User: What chemical problem does this site pose for a nanobody? The target is the LXG domain of a WXG superfamily protein from Bacillaceae.

Target sequence: MEKHIHVMKQSVELTDTMIEGLQHIQSLFSEGKMESTMFLFEDIVTAFSSVEGAIQPVMEELSQQDLDNHLQRVRNALEVTVTAYERKQYGKVQEIIQFTLLPQTTSLQQNLETAFQPYILS

Starting nanobody: QVQLQESGGGLVQPGGSLRLSCIASGRTSNIDNYGWFRQVPGKERTFVSGIDWDSGITYYVNSVKGRFTISRDRAKNTVYLQMNSLKPEDTAVYYCAAVDGDTLEYYWGQGTQVTVSS

Modelled complex:
């Protein structure tokens, strides 16, 4: 478990980066800069993939079934958002980010913090 | 599927308050988030606030933070939006929304008009 503490801390920090990135995309949408947000979104997808890969062995050891559900919801929302970007449906992208993806990422972060807190803060 | 019914809209003066309600019925077991969107005529519908149904984590667009509070009553399958310190730019049709966590399909109510005018 000790070798996982670094991964636990980094995974929580990565979700914070994802949230900040999603909020930045929302700001750019309000400025009418929709096309430039795709590069930021690709970085968010990469950060999420890193979270998924990094915490997989930790979830198995902790038997955290709720974390799997939160990961699946974020993954699905990311996939739908990518499809909307590919079709240049920027209104749909903004809607998914605001109503689904940002809340689900925030919920994922909160659940990671709760699950990891006993190990990180000790 | 899930059906959403809003109420509580009306006319208020700037600085006033309104409380919107949204009652959910039908197949609600798969709904992840409920929320509120608003639409000004001639513009796209925009996000206002949301709530994760199970955890109660809340979420706001920056322009309403500190003025609007979303909440839920799980026993009544109802979501609320308390709107304080209302401004003319808050004038819109407000829609309750729900998202199915499995299919990612959105469900919408019929909308309720909120008008902030001196």

Expert: The site is helical and mixes exposed nonpolar side chains, such as the target's Phe99 and Pro103, with polar ones, such as Arg73, Thr100 and Gln110. A binder has to cover the former without leaving the latter short of hydrogen-bond partners. All structures and binding changes here are computational predictions, not observations. Numbering is sequential along each chain and follows no antibody scheme.

User: The first candidate is Tyr59Ile + Tyr106Arg. How does it fare?

Expert: It is predicted to be deleterious, so the starting design stays. Originally, Tyr59 in CDR2 rests on the target's Pro103, while Tyr106 in CDR3 lies against the target's Glu95 and Phe99 and hydrogen-bonds to Thr100. With both rings replaced, no reliable pose emerges, and neither change can be singled out.

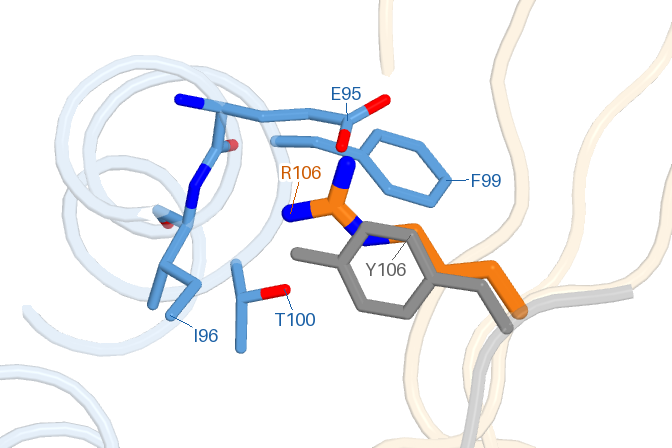
Tyr106Arg near the target's Glu95, Phe99 and Thr100, with the old side chain gray, the new one orange and target residues blue. Here and below, any dashes link polar atoms that lie close in one sampled model; the text goes by what most predictions agree on, which may be fewer bonds.

User: What about Gly101Ala in CDR3?

Expert: This is predicted to be neutral and is not kept. Glycine only grazes the target's Arg73 and Asn76. Alanine sits more firmly against Arg73, but the binder's Asp32 loses its salt bridge to that arginine, so gain and loss may cancel.

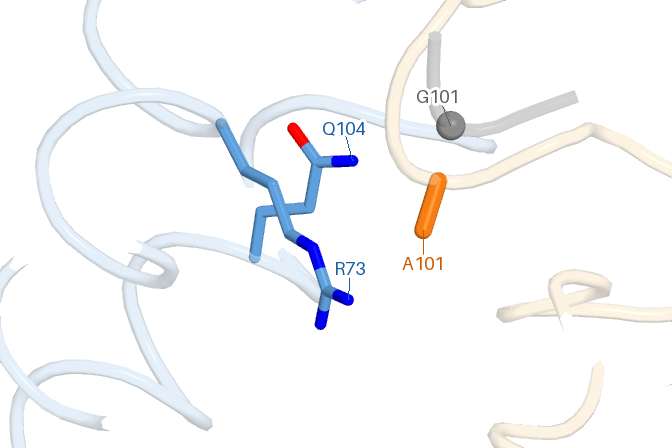
Gly101Ala with the target's Arg73 and Gln104.

User: And Val99Glu + Asp102Asn, both in CDR3?

Expert: The predicted effect is positive, making this the best design so far. Val99 touches the target's Phe99; glutamate keeps that contact and also reaches Thr100, accepting a hydrogen bond. Asp102 skims the target's Asn76, and its replacement has no steady partner. The new bond is a plausible cause, but the changes arrive together and share the credit.

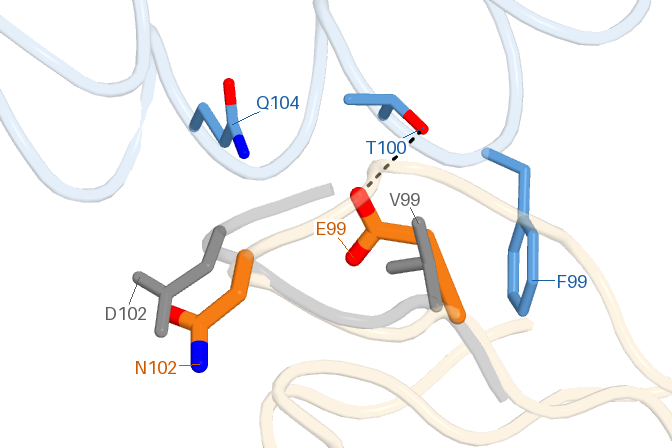
Val99Glu + Asp102Asn with the target's Phe99, Thr100 and Gln104.

User: What does Tyr106Phe do on that background?

Expert: It is predicted to be strongly deleterious and is dropped. Tyrosine lies against the target's Phe99 and hydrogen-bonds to Thr100, whereas the phenylalanine candidate has no dependable pose. Only the hydroxyl differs, which suggests that its bond helps anchor the binder.

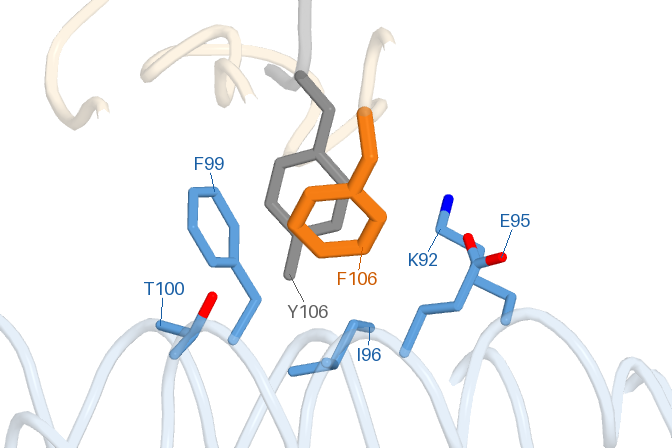
Tyr106Phe with the target's Glu95, Phe99 and Thr100.

User: How about Glu99Thr?

Expert: The predicted effect is negative, so glutamate stays. Threonine still touches the target's Phe99 but loses both the contact and the hydrogen bond with Thr100, and the binder's Leu104 slips off the target's Asn76. Like valine, threonine is probably too short to span Phe99 and Thr100.

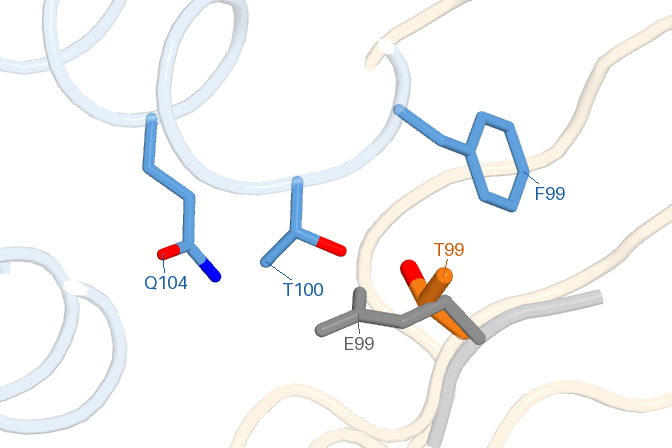
Glu99Thr with the target's Phe99, Thr100 and Gln104.

User: What happens with Tyr106Asp?

Expert: A large negative effect is predicted, and tyrosine is retained. No trustworthy pose remains to replace its contacts with the target's Phe99 and Thr100. Aspartate is polar, but it is short, has no ring and brings negative charge near the target's Glu95. The position seems to need both ring and hydroxyl.

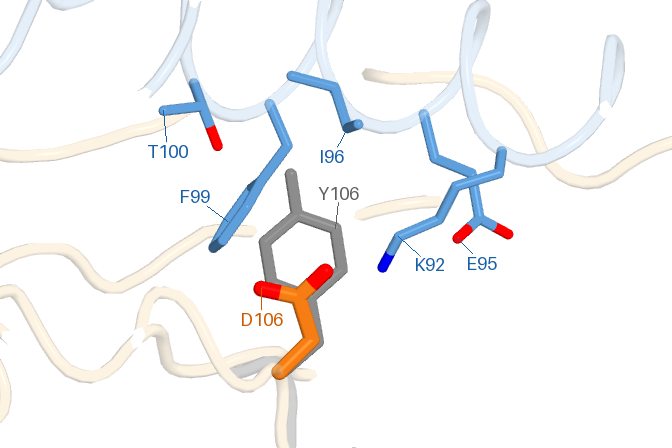
Tyr106Asp with the target's Lys92, Glu95, Phe99 and Thr100.

User: Next is Asp32Glu + Tyr59Arg, in CDR1 and CDR2.

Expert: The pair is predicted to be deleterious and is set aside. Glu32 preserves the salt bridge to the target's Arg73, and the binder's Asp52 adds another. Arg59 still meets the target's Pro103 but lacks the hydrogen bond that tyrosine makes to its backbone in the best design so far. A charge may suit this largely nonpolar spot poorly, though either change could be responsible.

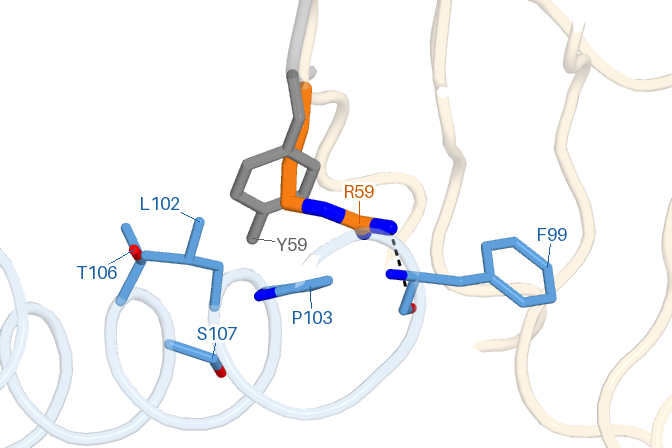
Tyr59Arg with the target's Leu102, Pro103 and Thr106.

User: And Tyr59Phe by itself?

Expert: This is predicted to be strongly beneficial and becomes the best design so far. The hydrogen bond to the backbone of the target's Pro103 disappears, but the ring now spreads over the target's Leu102, Pro103 and Thr106. Burying a hydroxyl costs its bonds to water and constrains the ring's position, so removing it probably allows a closer nonpolar fit.

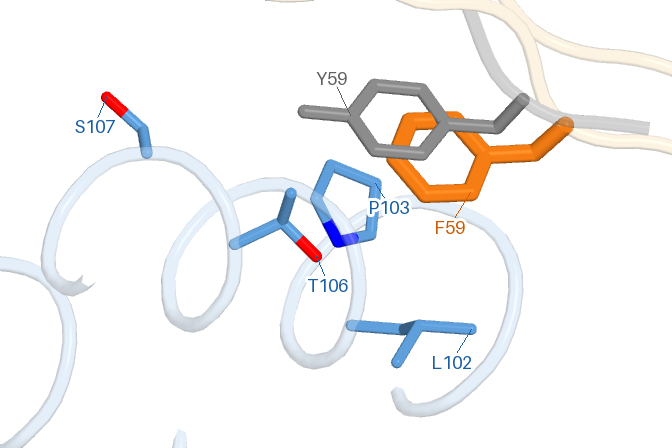
Tyr59Phe with the target's Leu102, Pro103 and Thr106.

User: What does Asp32Ser do?

Expert: The change is predicted to be neutral, and aspartate stays. Serine gives up the salt bridge to the target's Arg73 and only brushes Gln104. That bridge apparently contributes little overall, as is common when water competes for both charges.

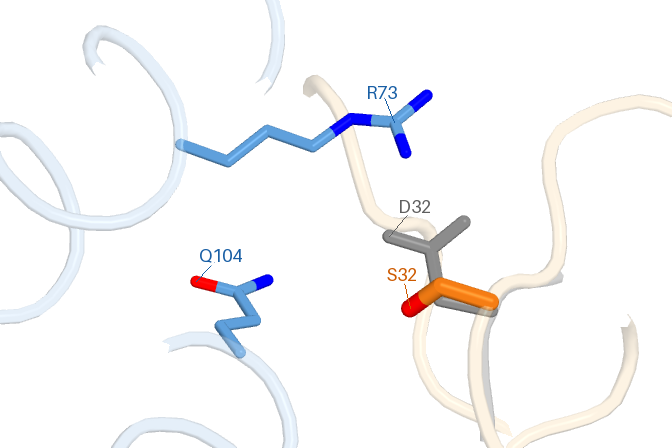
Asp32Ser with the target's Arg73 and Gln104.

User: How does Tyr34Gly in CDR1 turn out?

Expert: Its predicted effect is negative, so it is not adopted. Both residues make only marginal contact with the target's Phe99. The binder's Glu99, however, leaves that ring while regaining a hydrogen bond to the target's Thr100. Tyr34 may support neighboring side chains, and glycine may also loosen the backbone.

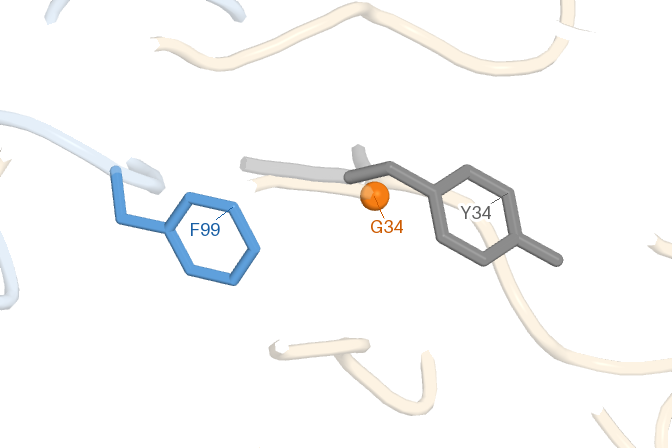
Tyr34Gly with the target's Phe99.

User: What about Ile57Thr in CDR2?

Expert: It is predicted to be beneficial, giving a new best design so far. Isoleucine leans on the target's Thr106 and Gln110, while threonine hydrogen-bonds to Gln110. Elsewhere, the binder's Asn102 gains a hydrogen bond to the target's Arg73, and the binder's Asn33 loses one to the backbone of the target's Phe99. A hydroxyl plausibly suits the glutamine amide better than a hydrocarbon does.

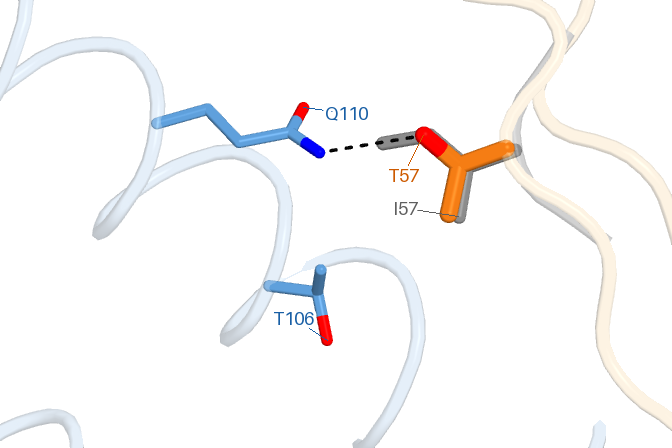
Ile57Thr with the target's Thr106 and Gln110.

User: The next candidate is Phe59Tyr + Gly101Ala.

Expert: The predicted effect is strongly negative, and neither change is kept. Tyr59 holds the target's Leu102 and Pro103 but loses Thr106. Gly101 faintly touches the target's Arg73 and Gln104, and alanine only Arg73. The binder's Thr57 and Asn102 lose their hydrogen bonds, although its Asn33 and Glu99 regain theirs. Earlier single changes point toward the tyrosine, but this pair cannot establish that.

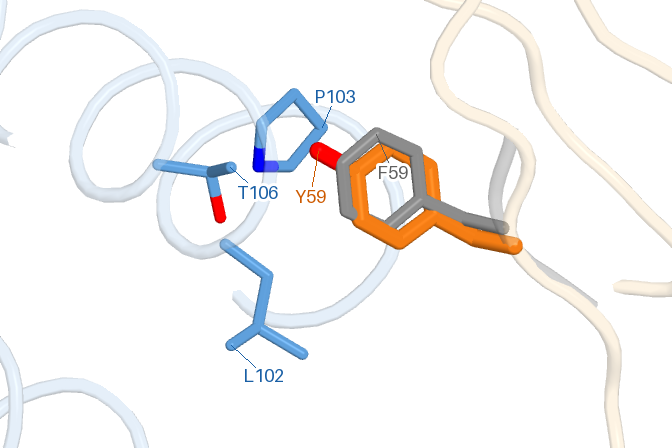
Phe59Tyr with the target's Leu102, Pro103 and Thr106.

User: What does Asn33Asp in CDR1 do?

Expert: It is predicted to be highly deleterious, so asparagine stays. Asn33 nestles against the target's Phe99 and Pro103, and with aspartate no pose can be assigned with confidence. The two have nearly the same shape, which points to the cost of burying a charge or of losing the amide's hydrogen-bond donor.

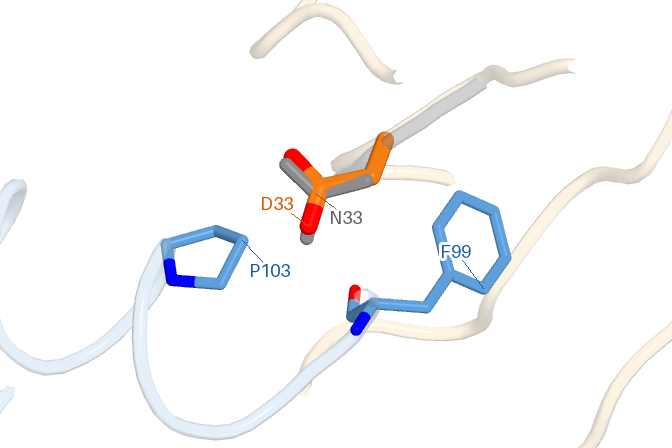
Asn33Asp laid onto the earlier design's pose, with the target's Phe99 and Pro103.

User: And Asn33Val?

Expert: This too has a large negative predicted effect and is discarded. Asparagine's contacts with the target's Phe99 and Pro103 give way to an uncertain pose. Valine is uncharged, so charge cannot be the whole story at this position; its branched shape or lack of an amide may matter.

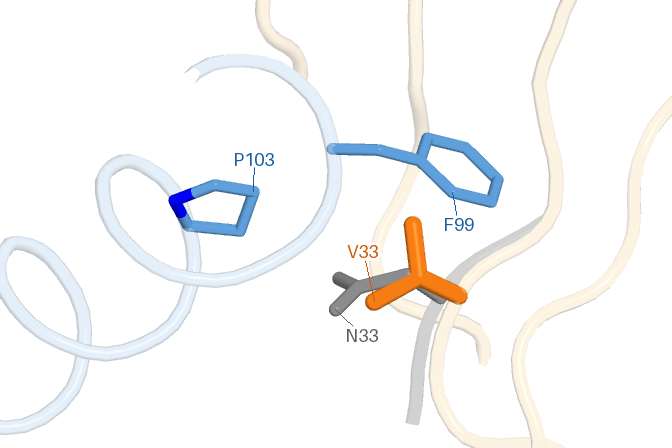
Asn33Val with the target's Phe99 and Pro103.

User: What about Asn33Ile?

Expert: Isoleucine is predicted to be strongly deleterious, and Asn33 remains. It keeps the contacts with the target's Phe99 and Pro103. The binder's Asp32 moves against the target's Arg73, while the binder's Asn102 loses its hydrogen bond there. These shifts hardly explain so large an effect. All three replacements lack the neutral amide, which may help shape the loop.

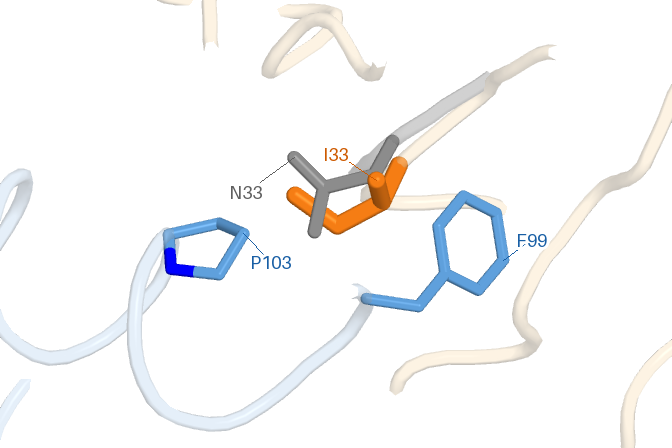
Asn33Ile with the target's Phe99 and Pro103.

User: How does Phe59Tyr fare alone?

Expert: The predicted effect is strongly negative, so phenylalanine stays. The ring keeps the target's Pro103 but gives up Leu102 and Thr106, and the binder's framework Phe47 loses the target's Phe99. A restored hydrogen bond from the binder's Asn33 to the backbone of that Phe99 does not compensate. The added hydroxyl is thus costly even without Gly101Ala.

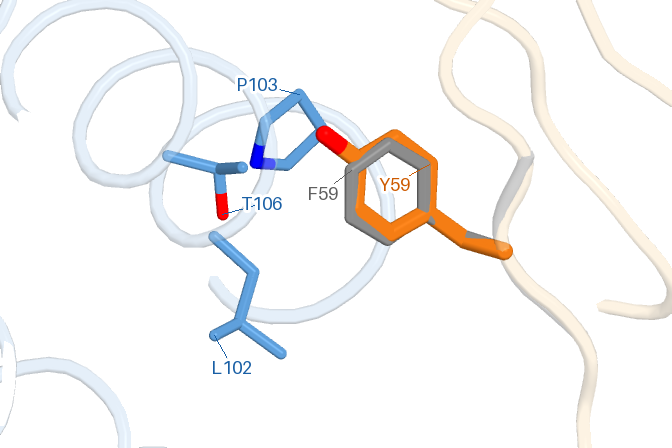
Phe59Tyr with the target's Leu102, Pro103 and Thr106.

User: And Leu104Val in CDR3?

Expert: This change is predicted to be beneficial and is carried forward. Leucine touches the target's Asn76, Ala77 and Val80; valine lets go of Ala77. Meanwhile, the backbone of the binder's Asn102 hydrogen-bonds to the target's Asn76, and the binder's Asp32 settles against the target's Arg73 and Gln104. The smaller side chain may let the loops sit closer.

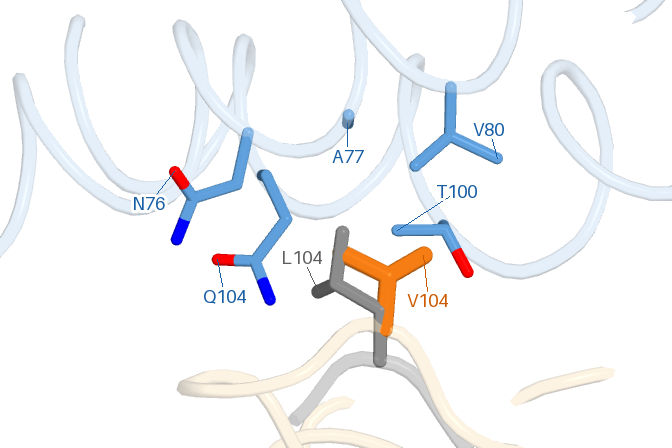
Leu104Val with the target's Asn76, Ala77 and Val80.

User: Which design is best overall?

Expert: The one with Ile57Thr + Tyr59Phe + Val99Glu + Asp102Asn + Leu104Val. It is predicted to bind far better than the start, and its interface is modelled with confidence.

Final nanobody: QVQLQESGGGLVQPGGSLRLSCIASGRTSNIDNYGWFRQVPGKERTFVSGIDWDSGTTFYVNSVKGRFTISRDRAKNTVYLQMNSLKPEDTAVYYCAAEDGNTVEYYWGQGTQVTVSS

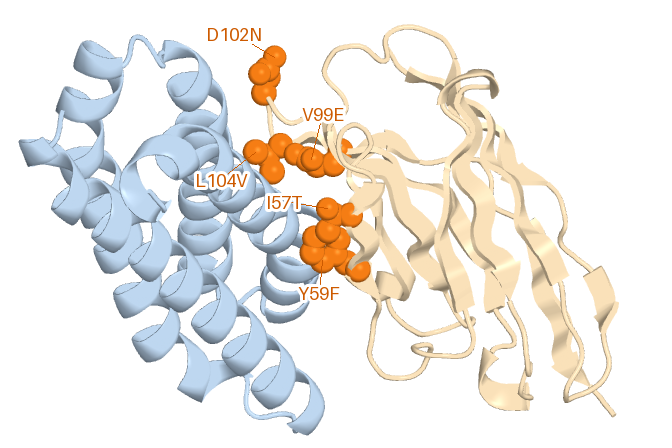
The whole final complex, with the target pale blue, the binder pale orange and side chains that differ from the start as orange spheres.

User: What does this target want from a binder?

Expert: The predictions favor enclosing the target's Phe99, here with the binder's Asn33, Phe37, Phe47, Ala97, Glu99 and Tyr106. Binder position 106 favors tyrosine, whose hydroxyl reaches the target's Thr100, and position 33 favors a neutral amide. Position 59 favors phenylalanine, a plain ring over the target's Leu102, Pro103 and Thr106. Position 99 favors the reach of glutamate, which in the final design touches the target's Thr100 and hydrogen-bonds to Gln104.

Around that core, they favor a small hydroxyl-bearing residue at binder position 57 for the target's Gln110, and a compact nonpolar one at 104 for the target's Asn76 and Val80. The binder's Asn102 bonds to the target's Arg73 and Asn76, though its own contribution is never isolated, and the Asp32 salt bridge appears dispensable.

They disfavor removing the hydroxyl at binder position 106 or adding one at 59, putting an acidic or branched nonpolar residue at 33, shortening Glu99, and reducing Tyr34 to glycine.